A binder for this PAS domain-containing protein, from an unclassified Gemmatimonadota bacterium, faces a surface of mixed chemistry. Aromatic and aliphatic side chains on helices and strands must be shielded from water, while nearby acidic groups and exposed backbone need either solvent or polar partners.

Target sequence: MSIALAATGEHAIVDFERFFIYGVDLMCLAGTDARFIVVNPAFERSLGYTVAELTNRPFLDFIHPDDRDATVAEVGRLADGTPTLAFTNRYQRKDGRYVRLHWRAYPEPGTGLIYATARVDPA

Starting design, a helical minibinder of 94 residues: SKELAEALKEELKEFKEELKEFRKEIEGAENVDGEEKQKLRTKFFFLLMAYNFLKELVEAGGGEEISRALRREIRRLRREARELIRRVKELKNR

Computed backbone of the complex, before any changes:
């Protein structure tokens, strides 16, 4: 999706799709129902699941059992309008190993939607 | 002008409502193939990002030429949203 503004005879183009697709960080849209709605390709590279696999189940299913309660609490704060400035949990990769993700997230006002990004902890 | 500024705010309000409808139609599309549904969710996400970007530009204000360009872009994206809503409804009826 590109936005083109023809001010003073010139085009200004913002290409949101390229930022999402080629981003090295994990980027997603999620719901306060604890489900991924959209994930970028970095998710597949980092976790080993397909987009379909990641979006067909609650994301708590991928999270280390010991981190689930804290993750639920963080989603609750997002649902109440509080952004996530720093939160860390462990995701199980498809190969069975855990990776630590460092999250930032912002709720979209009045929608039940969450914008989130994460970086993978260098192991 | 003040009239153009109010028109931009009204266009954004309608665009937000169309985005809410698009999300509702996508998520209610139980008979649509999972891959197609995911493509639609991705289009919804990019329209939502564009909406928020344009909303910030409208709120920042600007000259008449910039405001007319914003109105053209908001209207173009609204047409895209309405066409996507129509497409989802057609897919649901197959």
């Amino acid at each position: 999706m590109s936005i083109a503004l023809a001010a003073t005879g010139e085009h200004a183009i913002v290409d949101f799709e390229r930022f999402f697709i080629y981003g090295v960080d994990l980027m997603c849209l999620a719901g306060t129902d604890a489900r991924f709605i959209v994930v970028n390709p970095a998710f597949e590279r980092s976790l080993g699941y397909t987009v379909a696999e990641l979006t067909n189940r609650p994301f708590l299913d991928f999270i280390h059992p010991d981190d689930r309660d804290a993750t639920v609490a963080e989603v609750g704060r997002l649902a109440d309008g509080t952004p996530t400035l720093a939160f860390t949990n462990r995701y199980q990769r498809k190969d069975g190993r855990y990776v630590r993700l460092h999250w930032r997230a912002y709720p979209e006002p009045g929608t039940g939607l969450i914008y989130a990004t994460a970086r993978v902890d260098p192991a | 002008s003040k009239e153009l500024a109010e028109a931009l705010k009204e266009e954004l309000k309608e665009f937000k409502e169309e985005l809410k409808e698009f999300r509702k139609e996508i998520e209610g599309a139980e008979n649509v193939d999972g891959e197609e549904k995911q493509k639609l969710r991705t289009k919804f996400f990019f329209l939502l990002m564009a909406y928020n970007f344009l909303k910030e530009l409208v709120e920042a204000g600007g000259g008449e030429e910039i405001s007319r360009a914003l109105r053209r872009e908001i209207r173009r994206l609204r047409r895209e949203a309405r066409e996507l809503i129509r497409r989802v409804k057609e897919l649901k009826n197959r």

All structures and binding outcomes here come from evaluating computer-modelled interfaces, and none is measured. Each mutant carries one or more swaps in the binder and is compared with the incumbent, the best design so far.

## Mutant 1

The thing to know about F45→Q with F46→R is that the pair is predicted to weaken the interaction. These helix 2 rings together cover target F16, F20, L29, V38 and Y115, among others. Polar replacements probably suit that greasy patch poorly, though the mutant cannot be placed reliably on the target.

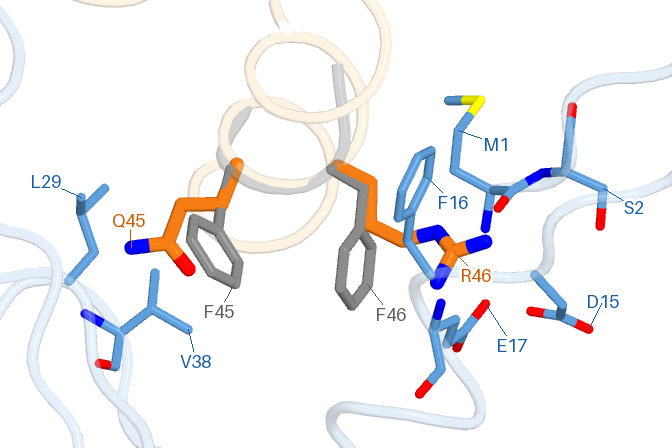
F45→Q and F46→R are overlaid on the earlier pose near target F16, E17, L29 and V38, with old side chains gray, new ones orange and target residues blue. These views use one predicted model apiece and draw its polar contacts as dashes; the text follows the consensus of the predictions, so the two can differ.

## Mutant 2

Here F53→L and A69→F are examined, and predicted binding is diminished. Binder F53 lies against target I3, V14 and F16, while A69 on helix 3 only grazes target L5 and A6. Without a dependable model of the mutant complex, either lost ring surface or added bulk could be responsible.

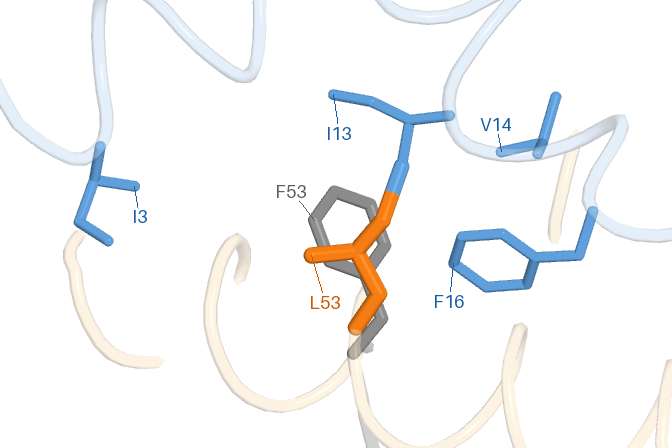
F53→L is shown with target I3, I13, V14 and F16.

## Mutant 3

In a word, the prediction for Q38→K with F46→L is worse. Binder Q38, on helix 2, hydrogen-bonds to the backbone of target I37 and touches V51, while binder F46 meets target M1, F16, E17 and F20. The new contacts are uncertain, and neither swap can be blamed alone.

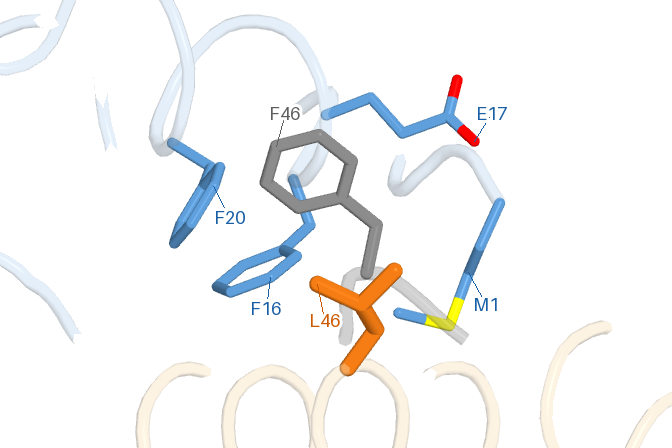
F46→L is shown with target M1, F16, E17 and F20.

## Mutant 4

The verdict on L47→I is reduced predicted binding. This helix 2 leucine rests against target M1. Isoleucine branches closer to the backbone and may fit the helix less comfortably, but no clear binding arrangement emerges to confirm this.

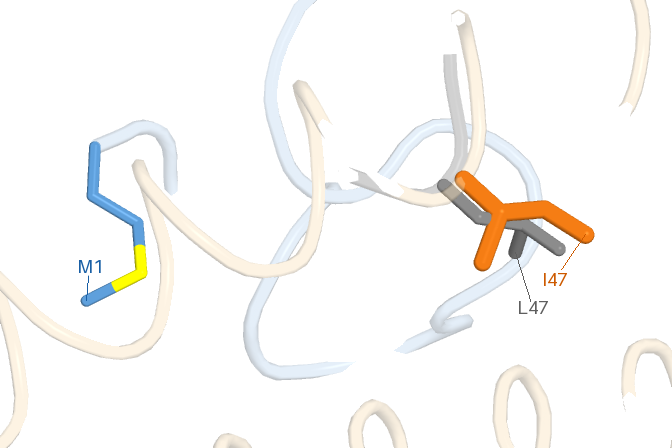
L47→I is shown beside target M1.

## Mutant 5

What matters about I66→M with E73→L is that the pair weakens the modelled interaction. On helix 3, binder I66 brushes target A7, and binder E73 leans on target A4 and L5. The mutant's placement is uncertain, so the contacts leave the loss unexplained.

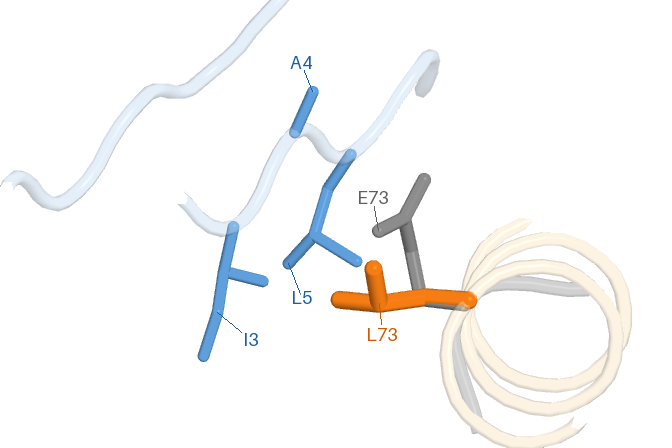
E73→L is overlaid on the earlier pose beside target I3, A4 and L5.

## Mutant 6

Here Q38→L is examined alone, and it diminishes computed binding. Leucine cannot reproduce glutamine's side-chain hydrogen bond to the backbone of target I37. That is a plausible cost, although the position of the leucine is unresolved.

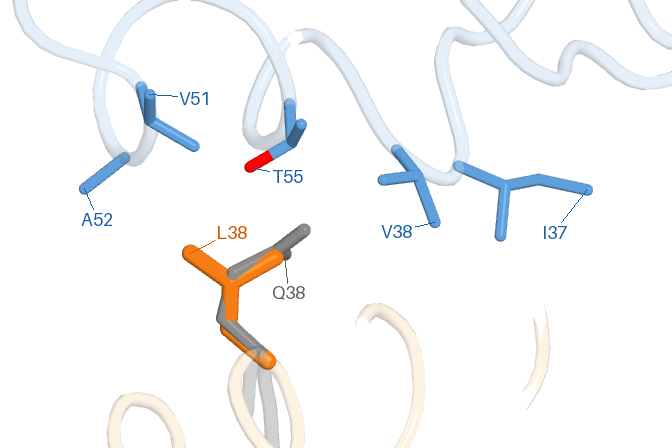
Q38→L is shown with target I37, V38, V51 and T55.

## Mutant 7

Summed up in a word, R41→A with R76→Q is predicted to be worse. Binder R41 on helix 2 lies along target I37, and binder R76 on helix 3 hydrogen-bonds to the backbone of target S2. Shorter side chains may forfeit these contacts, but the mutant yields no trustworthy pose. The starting design remains the incumbent.

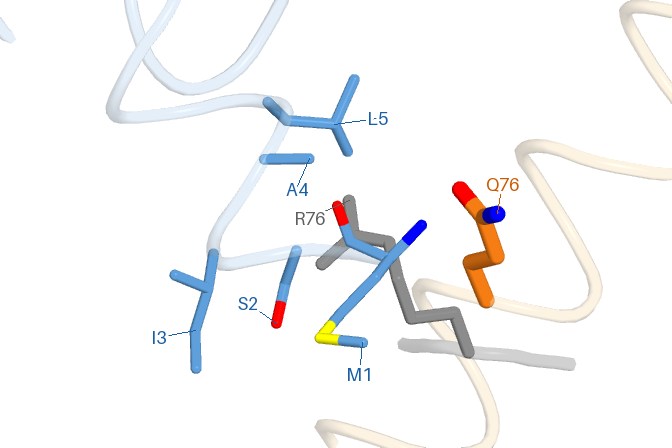
R76→Q is shown with target residues M1 through L5.

## Mutant 8

The verdict on Q38→Y is improved predicted binding. Tyrosine keeps the contact with target V51, adds target V38, and hydrogen-bonds to the backbone of target V39 instead of I37. Given the leucine result, the site appears to reward a broad packing surface combined with a polar tip. This mutant becomes the incumbent.

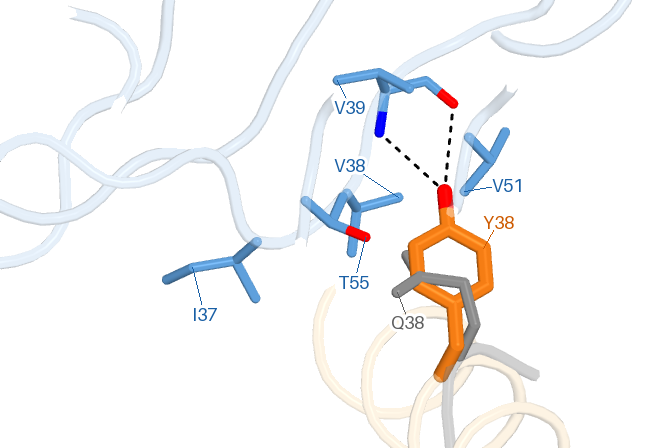
Q38→Y is shown with target I37, V38, V39 and V51.

## Mutant 9

The thing to know about F45→W with R76→L is that the pair is predicted to weaken the interaction greatly. Binder F45 nestles among target F20, L29, V38 and Y115, whereas binder R76 now has no stable partner. Crowding by tryptophan therefore seems the likelier cause, but the swaps are not separated and the new geometry is unclear.

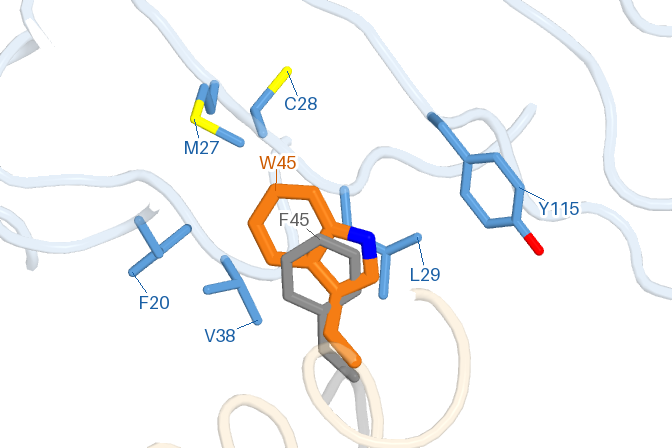
F45→W is shown with target F20, M27, L29, V38 and Y115.

## Mutant 10

Here K16→R and R41→W are examined, and predicted binding is enhanced. On helix 1, arginine preserves the lysine's salt bridge to target E108. Tryptophan takes over the contact with target I37, and binder F45 gains target C28. A flat ring may cover the isoleucine better than a flexible charged chain, although either swap could supply the gain. Both pass into the incumbent.

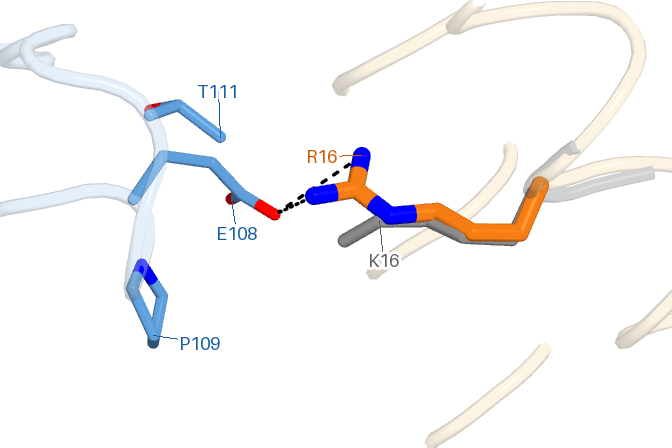
K16→R is shown with target E108, P109 and T111.

## Mutant 11

In a word, R16→V with F44→L is computed to be worse. Valine loses the salt bridge to target E108. On helix 2, binder F44 spans target L29 and L113, but leucine only skims L113. New contacts elsewhere, with target G110, G112 and M27, apparently fail to compensate.

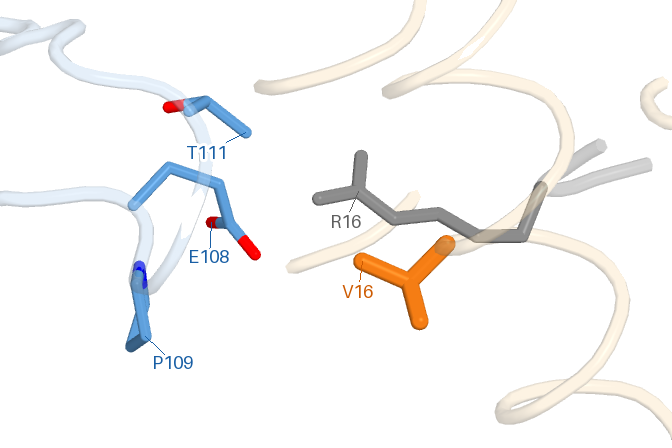
R16→V is shown with target E108, P109 and T111.

## Mutant 12

The verdict on R16→L with E73→H is sharply reduced predicted binding. The salt bridge to target E108 again disappears. Binder E73 touches target I3 and A4 in the incumbent and hydrogen-bonds to the A4 backbone, whereas histidine meets target I13. The binder also shifts, and its L48 and N52 lose hold of target Y115, which may help explain the size of the loss.

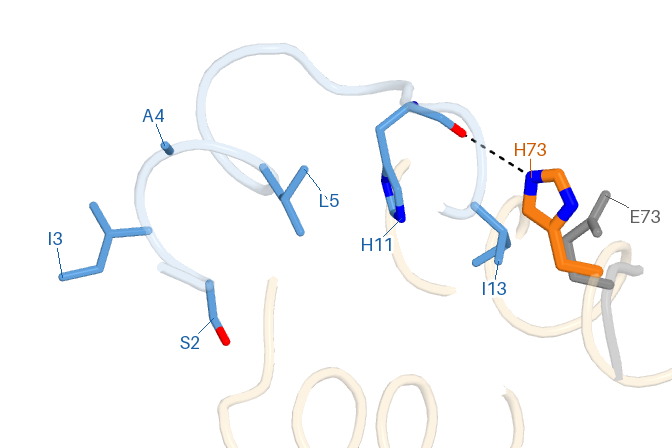
E73→H is shown with target I3, A4, H11 and I13.

## Mutant 13

What matters about Y38→M with A69→N is that the pair greatly weakens the modelled interaction. Methionine reaches target V51 and T55 but gives up target V38 and the hydrogen bond to the V39 backbone. Asparagine trades a faint touch on target L5 for contact with A6. Losing the tyrosine is a plausible cause, though not an isolated one.

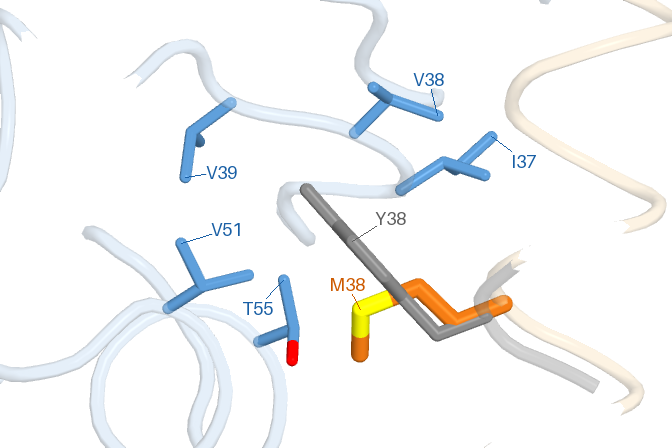
Y38→M is shown with target V38, V39, V51 and T55.

## Mutant 14

Here R23→H and F46→L are examined, and computed binding is enhanced. On helix 1, histidine keeps target L113 and rests against target T111 in place of arginine's hydrogen bond to that backbone. Leucine retains target E17 and F20 and exchanges M1 for F16. The binder resettles, bringing its W41, T42 and F45 against target L29, F20 and M27, respectively.

The gain may come from this closer overall fit. F46→L also appears in the unfavorable mutant 3, so its value may depend on context, or histidine may be responsible. Both swaps join the incumbent.

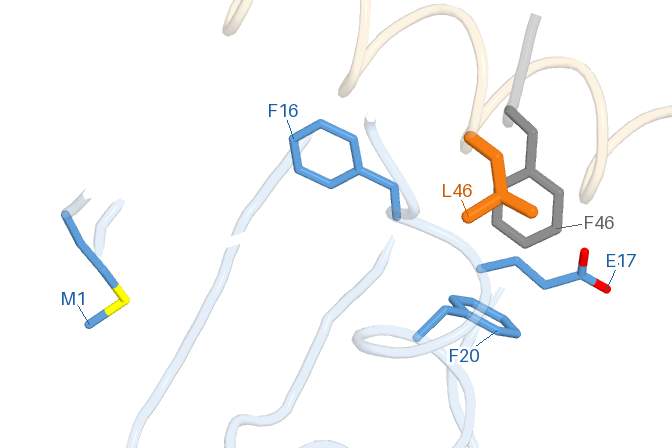
F46→L is shown with target M1, F16, E17 and F20.

## Mutant 15

Put briefly, the prediction for H23→Y with F45→S is far worse. Binder H23 sits against target T111 and L113, and binder F45 now contacts target F20, M27, C28, L29, V38 and Y115. A small polar serine probably leaves that pocket unfilled, although the mutant has no reliable placement and tyrosine may contribute.

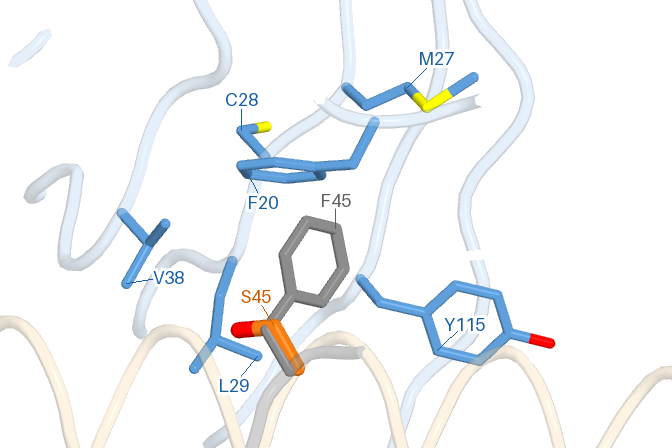
F45→S is shown with target F20, M27, C28, L29, V38 and Y115.

## Mutant 16

The verdict on R16→K with W41→F is reduced predicted binding. Lysine keeps the salt bridge to target E108 but lacks arginine's additional packing against it. Phenylalanine keeps target I37 but no longer reaches L29. Both smaller side chains cover less of the target, so either may matter, and neither is kept.

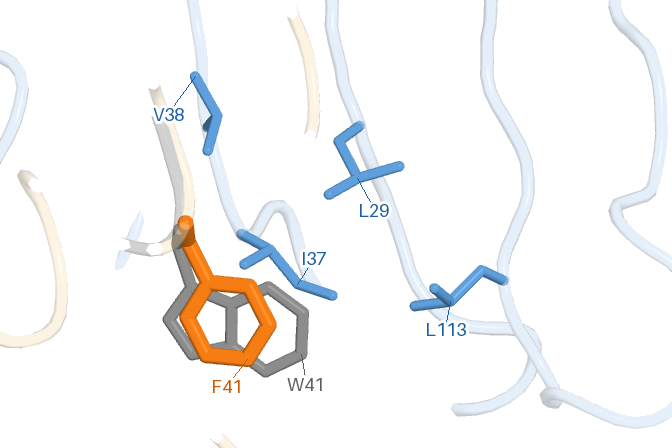
W41→F is shown with target L29, I37, V38 and L113.

## The resulting design

The best design is mutant 14, which carries K16→R, R23→H, Q38→Y, R41→W and F46→L. It is predicted to bind far better than the starting design, and its interface is modelled with confidence.

Final sequence: SKELAEALKEELKEFREELKEFHKEIEGAENVDGEEKYKLWTKFFLLLMAYNFLKELVEAGGGEEISRALRREIRRLRREARELIRRVKELKNR

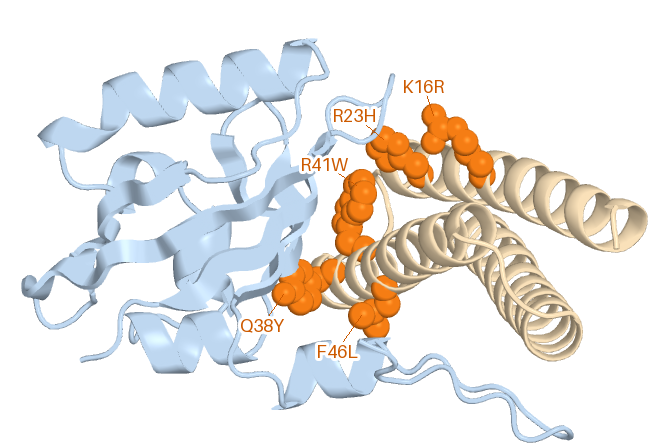
The final complex is shown with the target pale blue, the binder pale orange and side chains that differ from the start as orange spheres.

The predictions favor a hydrophobic face on binder helix 2, centered on phenylalanine at position 45. Beside it, binder W41 and F44 cover target L29, I37 and L113, while binder L46, M49, A50 and F53 gather around target F16. Position 38 favors tyrosine, which both packs and hydrogen-bonds to backbone, and is the only gain traced to a single swap. Around this core, the preferred binder has arginine at 16 pairing with target E108, histidine at 23 against target T111 and L113, and asparagine at 52 hydrogen-bonding to target Y115.

The predictions argue directly against leucine at binder position 38 and isoleucine at 47. With less certainty, because the evidence comes from paired swaps, they also disfavor polar or oversized side chains at 45, aliphatic ones at 16, smaller ones at 41, 44 and 53, and replacing the glutamate at 73.